# Fitting a minibinder to a Paenibacillus transcriptional regulator

How does a small protein cover a helical surface where greasy side chains lie among charged and polar ones? Burying hydrocarbon pays, but a polar group stripped of water needs a new partner. This is the problem that a transcriptional regulator from Paenibacillus poses for a 68-residue minibinder.

Target sequence: MELEGRFFRMIRELTARMHAVRSERLKEIGLTLPQMLVMIQVYQEPKTIGGIVEAVQLSYSTVSGIVDRLERDGWVERVGDLQDRRVIWIHKTKRLEEAKERYKLFEEHAYGELLSGLTPEELDMVSESVNLILNQMEKKVEEKKA

Starting binder: SDEDKRLREMLKKILELIKEADKNGEISPEFREDAFERLSLARSFVDTGSGNFFPKLVVIDLAAYIFQ

Computed backbone of the complex, before any changes:
Amino acid sequence: MELEGRFFRMIRELTARMHAVRSERLKEIGLTLPQMLVMIQVYQEPKTIGGIVEAVQLSYSTVSGIVDRLERDGWVERVGDLQDRRVIWIHKTKRLEEAKERYKLFEEHAYGELLSGLTPEELDMVSESVNLILNQMEKKVEEKKA
Amino acid sequence: SDEDKRLREMLKKILELIKEADKNGEISPEFREDAFERLSLARSFVDTGSGNFFPKLVVIDLAAYIFQ
């Protein structure tokens, strides 16, 4: 077994585990990952459905359906633009603000239980190693496009 | 930050390569949907300043898959 193959298998397994942890966390509070992706987009600032679609890799009809469900459940609200009545802004609600803080919904820190017990120095060492590999991958991506 | 800008650009390039692979029939629909979901999540973390560790892992994993 080649050292490189073992390493990338470990990375794939780590990312799969991190993704599963997030999906399990969301399921416990009755949310899906696509719903979370939409919620993230409007948390920073209000957006139209078109603006949300540009930011995520989901169809317009899928995003529209998600917004309908999120509005029904009190996570977001539609607010008409005062100057152009054809424009509808999707806005976060107090429920979403409170849930973000209570459950750490949008934070990568939600993986913190997986990394608890590491010292700041150990976390720095991991970050440096990830950055070294990222630099190598960036070179390969640039070469492929050339 | 400069790191965030660089990472955002890498995520965008990876997304383009995944779309090309999908167009060419080189990946399964299941892999495509999973890759899109992870890329969208990673991009959201970078754009909101919520962290860049997971986004970096996503880039490494998907780049390794594309170039194997």
């Amino acid at each position: 077994m080649e050292l490189e193959g073992r390493f990338f298998r470990m990375i794939r397994e780590l990312t799969a585990r991190m993704h599963a942890v997030r999906s399990e966390r969301l399921k416990e509070i009755g949310l899906t990952l696509p719903q979370m992706l939409v919620m993230i987009q409007v948390y920073q600032e209000p957006k139209t459905i078109g603006g949300i679609v540009e930011a995520v890799q989901l169809s317009y009809s899928t995003v529209s359906g998600i917004v309908d469900r999120l509005e029904r459940d009190g996570w977001v609200e539609r607010v008409g633009d005062l100057q152009d009545r054809r424009v509808i802004w999707i806005h976060k609600t107090k429920r979403l603000e409170e849930a973000k803080e209570r459950y750490k919904l949008f934070e990568e820190h939600a993986y913190g239980e997986l990394l608890s017990g590491l010292t700041p120095e150990e976390l720095d060492m991991v970050s440096e190693s990830v950055n070294l590999i990222l630099n190598q991958m960036e070179k390969k991506v640039e070469e492929k496009k050339a | 930050s400069d790191e965030d800008k660089r990472l955002r650009e890498m995520l965008k390039k990876i997304l383009e390569l995944i779309k090309e692979a999908d167009k060419n029939g080189e990946i399964s629909p299941e892999f495509r949907e999973d890759a899109f979901e992870r890329l969208s999540l990673a991009r959201s973390f970078v754009d909101t300043g919520s962290g860049n560790f997971f986004p970096k892992l996503v880039v490494i994993d998907l780049a390794a898959y594309i170039f194997q």

All structures and outcomes here are computed predictions, not measurements. Each candidate is made from, and compared with, the best design so far, called the incumbent.

## Candidate 1

Problem: In which direction do p.Lys12Glu and p.Leu15Lys shift affinity?

Solution: Neither; predicted affinity is about the same, and the start remains the incumbent. On the binder's first helix, position 12 has no stable target contact either way, while position 15 rests against target Gln57 as leucine or lysine.

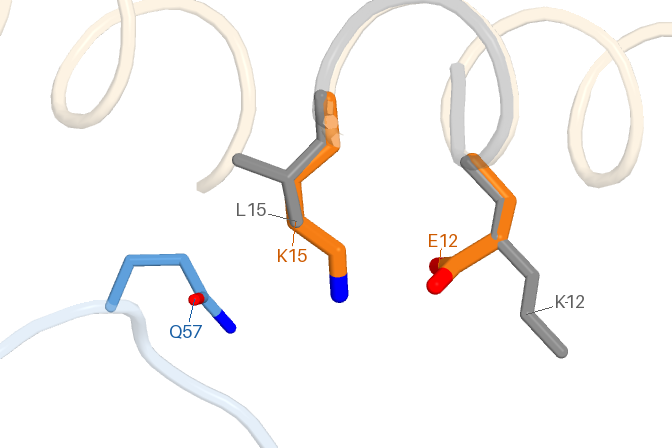
Mutations p.Leu15Lys and p.Lys12Glu with target Gln57, showing old side chains in gray, new ones in orange and target residues in blue. In every panel, a dashed line is a polar contact in that particular model; the discussion ignores those that don't recur across predictions.

## Candidate 2

Problem: Does p.Thr48Ser leave binding intact?

Solution: Yes, predicted binding is essentially untouched, and the incumbent stays. At the end of the binder's second helix, serine still meets target Gln44 despite lacking threonine's methyl group.

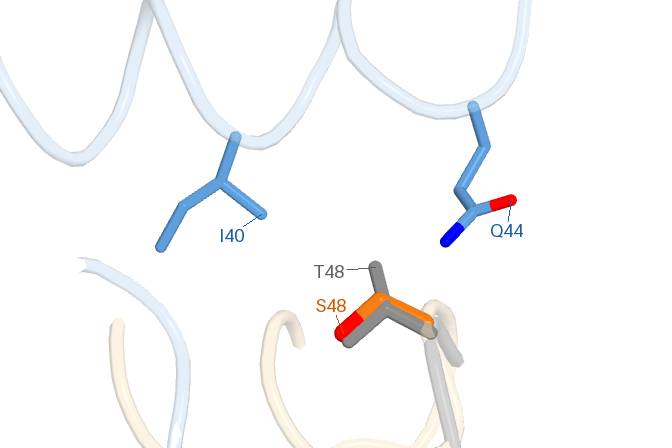
Mutation p.Thr48Ser with target Ile40 and Gln44.

## Candidate 3

Problem: Would p.Glu3Asp and p.Leu41Phe make the binder better?

Solution: Probably not; it looks unchanged, and neither is kept. Binder position 3 loses only a glancing contact. On the second helix, Phe41 retains target Leu33 and Leu37 and adds His19, Met36 and Ile40, but nearby binder Phe45 loses contacts, perhaps cancelling any gain.

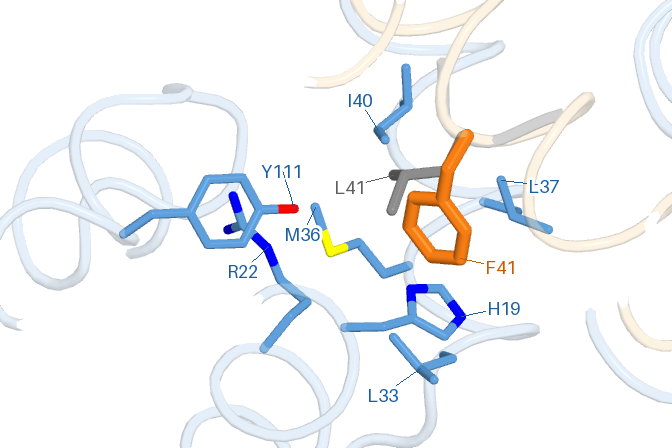
Mutation p.Leu41Phe with target His19, Leu33, Met36, Leu37 and Ile40.

## Candidate 4

Problem: How would binding shift if the binder took on p.Arg38Tyr?

Solution: It is predicted to strengthen, making this the incumbent. The second-helix arginine only grazes target Thr15 and His19, whereas tyrosine settles against both. A rigid ring plausibly covers this partly polar patch better than a flexible, charged chain.

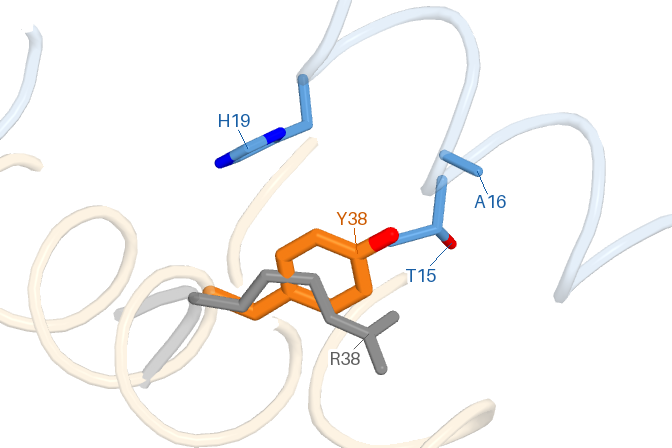
Mutation p.Arg38Tyr with target Thr15, Ala16 and His19.

## Candidate 5

Problem: What do p.Phe45Tyr and p.Asp61Phe do to complex formation?

Solution: They are predicted to leave it unaffected and are set aside. Binder Tyr45 gains a hydrogen bond to target Tyr111 and wider packing. Position 61, on the binder's third helix, gives up its salt bridge to target Arg12 while reaching Phe8. Gain and loss may offset each other.

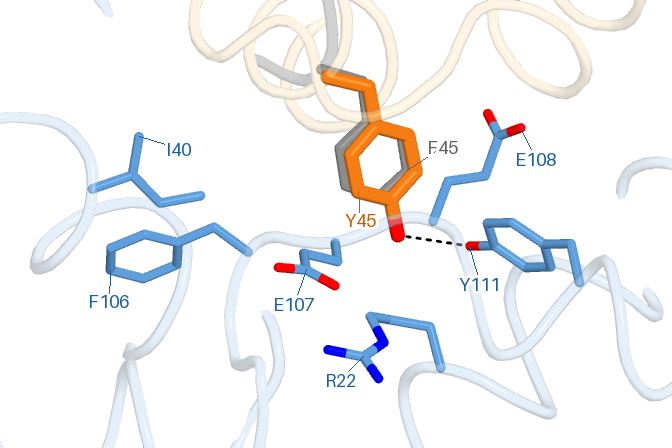
Mutation p.Phe45Tyr with target Arg22, Phe106, Glu107, Glu108 and Tyr111.

## Candidate 6

Problem: Which way does p.Asp61Gln move affinity?

Solution: Downward; predicted affinity drops, so the binder keeps Asp61. Glutamine still touches target Arg12 and adds a hydrogen bond to target Thr15, but a neutral amide apparently cannot make up for the lost salt bridge.

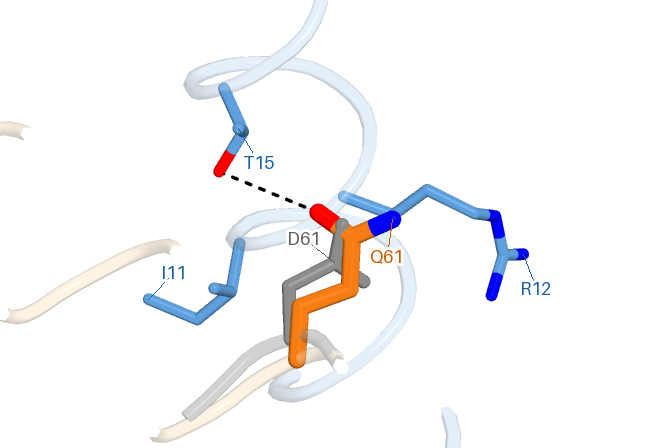
Mutation p.Asp61Gln with target Ile11, Arg12 and Thr15.

## Candidate 7

Problem: Does p.Thr48Leu leave binding intact?

Solution: Yes, and it improves predicted binding, so Leu48 joins Tyr38 in the incumbent. Threonine here reaches only target Ile40; leucine also reaches Gln44 and Phe106. The larger hydrophobic side chain seems to fill space that threonine and serine leave open.

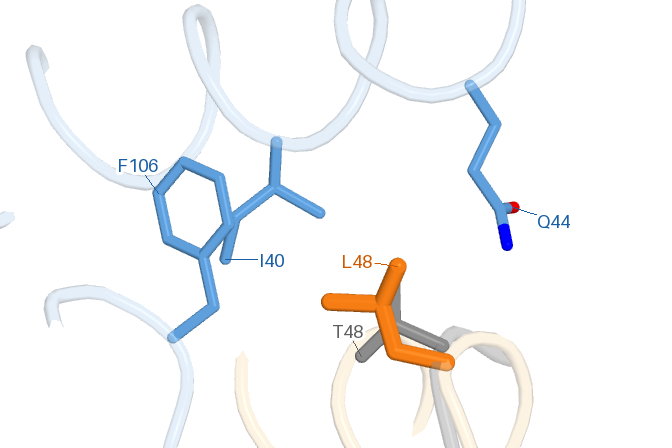
Mutation p.Thr48Leu with target Ile40, Gln44 and Phe106.

## Candidate 8

Problem: Would p.Leu7Ile and p.Lys56Asn make the binder better?

Solution: Probably not; it looks far worse, and both are discarded. On the binder's third helix, Asn56 still meets target Val130 and Leu134 but lacks lysine's hydrogen bond to Asn131, perhaps being too short. Binder position 7 and Met10 both lose touch with target Leu134. Either mutation could be responsible.

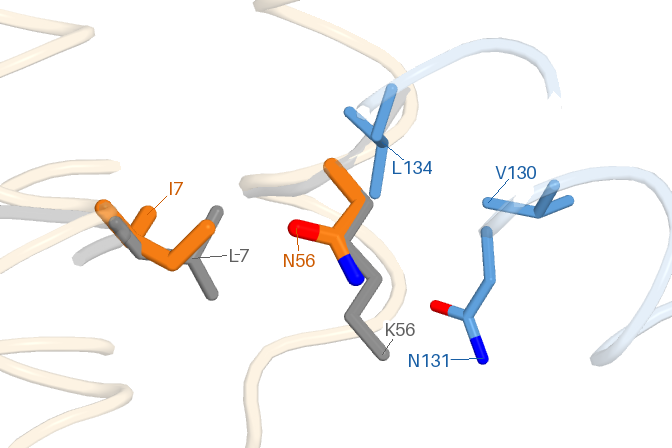
Mutations p.Lys56Asn and p.Leu7Ile with target Val130, Asn131 and Leu134.

## Candidate 9

Problem: How would binding shift with p.Phe31Glu and p.Glu37Gln?

Solution: It is expected to weaken, so the incumbent stands. Both sit on the binder's second helix. Gln37 preserves the hydrogen bond to target His19, whereas Glu31 loses the ring's contact with target Arg12 and forms no salt bridge instead. That makes position 31 the likelier cause.

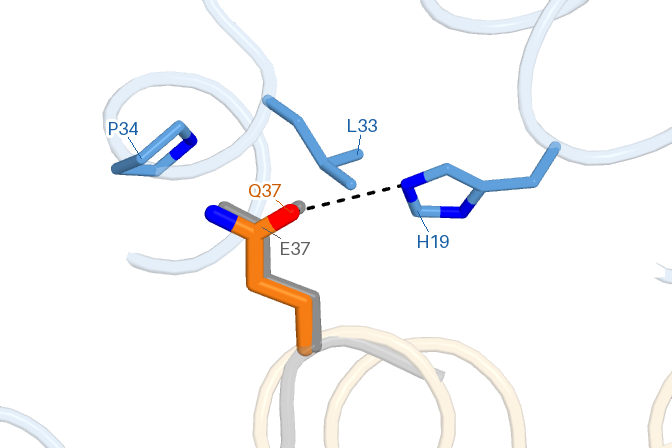
Mutation p.Glu37Gln with target His19, Leu33 and Pro34.

## Candidate 10

Problem: What does p.Phe67Thr do to complex formation?

Solution: It is predicted to make little difference and is not adopted. Near the binder's C-terminus, threonine keeps target Lys140 and Val141 but releases Lys144. That lysine now hydrogen-bonds to the backbone of binder Ile66, possibly compensating.

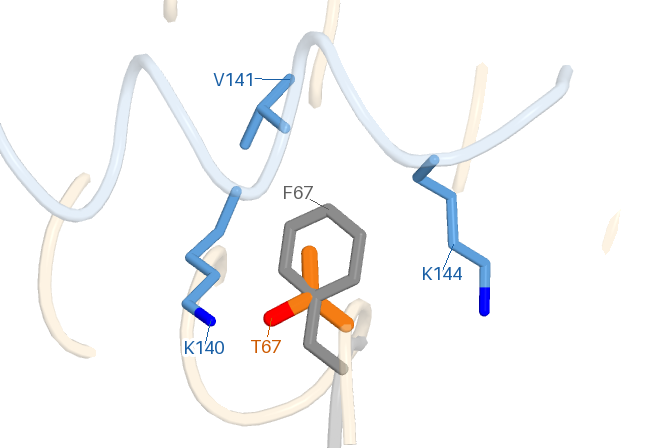
Mutation p.Phe67Thr with target Lys140, Val141 and Lys144.

## Candidate 11

Problem: With binder Leu48 now in place, which way does p.Asp61Gln shift affinity?

Solution: Downward again in the prediction, and the mutation is dropped. The salt bridge to target Arg12 once more gives way to a hydrogen bond with target Thr15, and binder Phe31 also loses contact with that arginine.

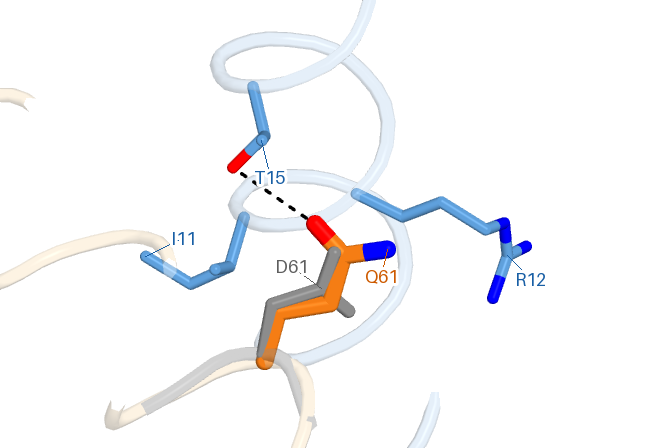
Mutation p.Asp61Gln beside target Ile11, Arg12 and Thr15.

## Candidate 12

Problem: Do p.Leu15Lys and p.Phe31Leu leave binding intact?

Solution: No, they impair predicted binding, and neither is kept. Binder Lys15 still meets target Gln57, but Leu31 only brushes target Arg12. Since Candidate 1 tolerates Lys15, suspicion falls on losing the ring, whose flat face suits an arginine.

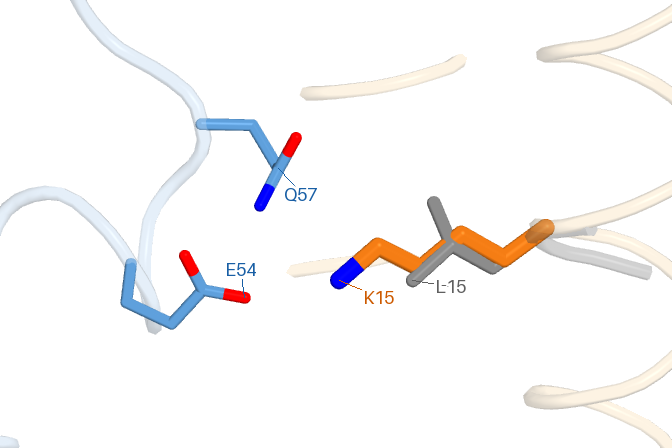
Mutation p.Leu15Lys with target Glu54 and Gln57.

## Candidate 13

Problem: Would p.Ser40Val make the binder better?

Solution: Probably not; it looks unchanged, so serine stays. In the middle of the binder's second helix, valine keeps target Leu37 and Val56 and adds Gln57. Meanwhile binder Leu41 loses target Leu33, perhaps an even trade.

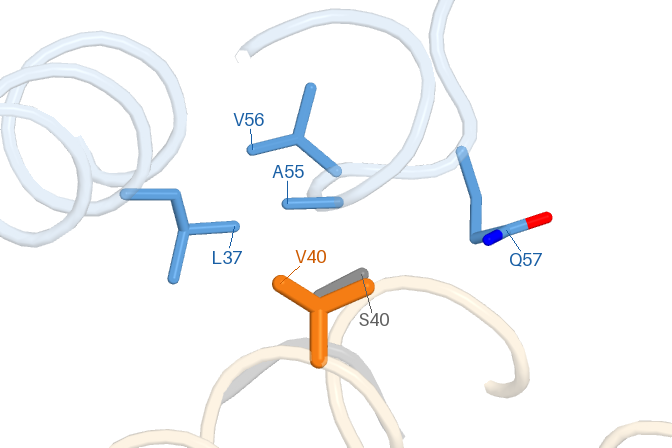
Mutation p.Ser40Val with target Leu37, Ala55, Val56 and Gln57.

## Candidate 14

Problem: How would binding shift with p.Glu37Gln and p.Ala64Ile?

Solution: It is not expected to shift, and the incumbent remains. Binder Gln37 keeps the hydrogen bond to target His19, and third-helix Ile64 meets target Phe8 as alanine does. Tolerance of Gln37 here further implicates position 31 in Candidate 9.

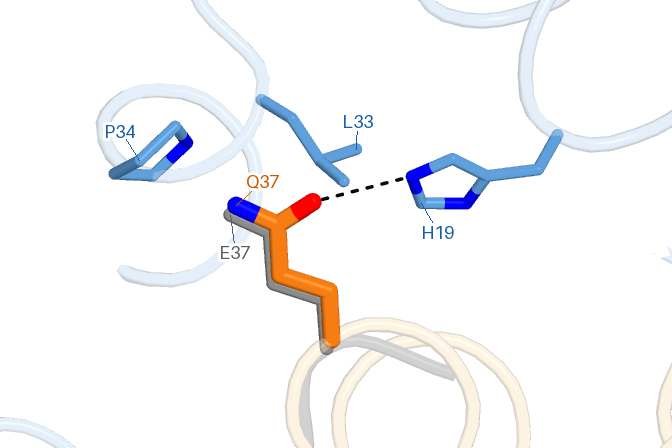
Mutation p.Glu37Gln beside target His19, Leu33 and Pro34.

## Candidate 15

Problem: What does p.Leu17His do to complex formation?

Solution: It is predicted to disfavor it, so leucine stays. This first-helix leucine lies against target Lys144, while histidine finds no lasting partner. Binder Lys13 also comes close to target Lys145, so repulsion may add to the lost packing.

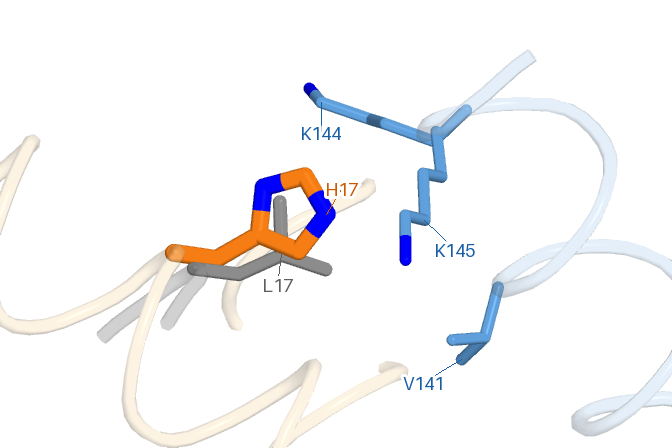
Mutation p.Leu17His with target Val141, Lys144 and Lys145.

## Candidate 16

Problem: In which direction does p.Arg6Tyr shift affinity?

Solution: Neither; predicted affinity holds, as does the incumbent. The first-helix arginine makes a hydrogen bond to target Asn135 and a salt bridge with Glu138. Tyrosine replaces these with packing against target Leu134 and Glu138, apparently of similar worth.

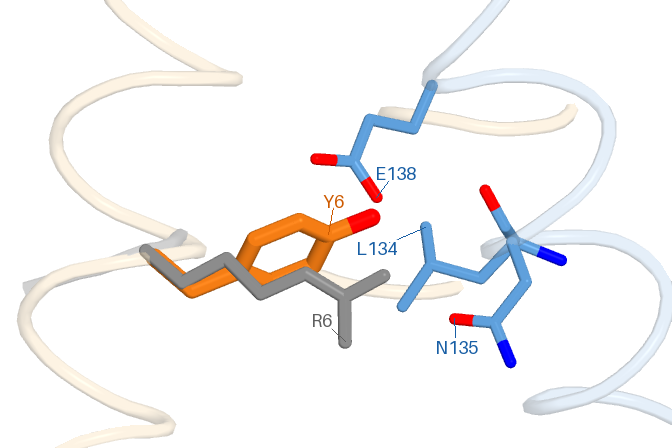
Mutation p.Arg6Tyr with target Leu134, Asn135 and Glu138.

## Candidate 17

Problem: Do p.Phe45Leu and p.Phe67Thr leave binding intact?

Solution: Yes, and they improve predicted binding, so both enter the incumbent. Binder Leu45 leaves target Glu108 and only skims Arg22 and Phe106, while binder Leu41 gains target Arg22. Binder Thr67 repeats the contacts of Candidate 10, where it is neutral alone, so the gain probably comes from Leu45 or the pairing. Less bulk may let neighbors settle, but the contacts do not establish why.

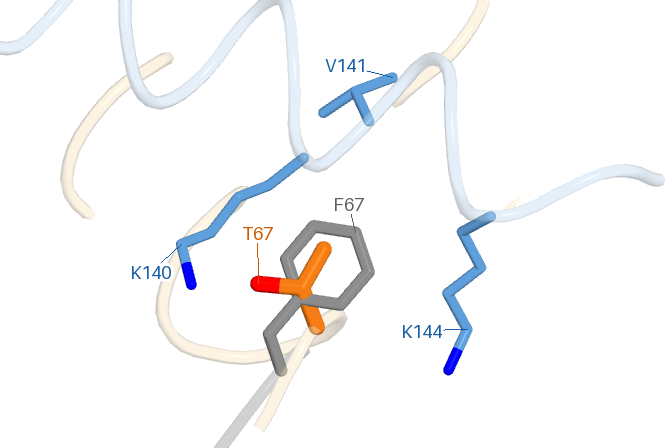
Mutation p.Phe67Thr beside target Lys140, Val141 and Lys144.

## What this target wants

The best design is Candidate 17, which carries p.Arg38Tyr, p.Phe45Leu, p.Thr48Leu and p.Phe67Thr and is predicted to bind far better than the start.

Final sequence: SDEDKRLREMLKKILELIKEADKNGEISPEFREDAFEYLSLARSLVDLGSGNFFPKLVVIDLAAYITQ

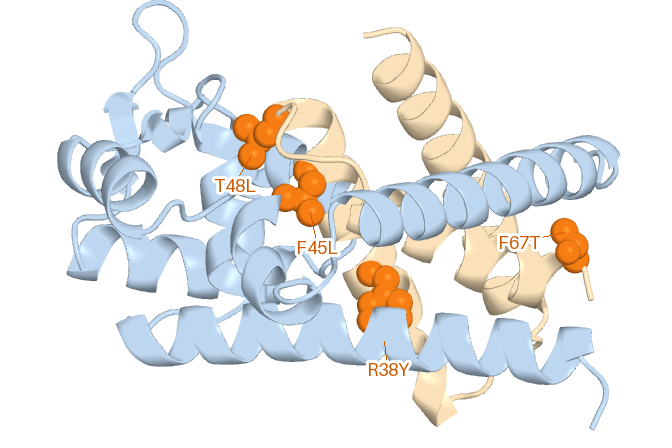
The final complex, with the target pale blue, the binder pale orange and side chains that differ from the start as orange spheres.

On the binder's second helix, the predictions favor tyrosine at 38 against target Thr15 and His19, and a leucine-sized hydrophobe at 48 against target Ile40, Gln44 and Phe106. They also favor leucine over phenylalanine at 45, at least alongside Thr67.

On the third helix, binder Phe53, Phe54, Leu57 and Ile60 form the modelled hydrophobic center, covering target Phe8, Leu14, Met18 and Leu134, although no candidate tests them. Target Arg12 appears best served by an acid at binder position 61 and an aromatic ring at 31. The predictions also favor retaining binder Leu17, as well as Leu7 and Lys56, whose contributions remain unseparated.

The changes to avoid, by these predictions, are glutamine at 61, histidine at 17, the pairing of Ile7 with Asn56, and probably any loss of the ring at 31. Added bulk at binder positions 40, 41 and 64 brings no evident benefit, so a larger side chain or a longer list of contacts is not enough to expect tighter binding.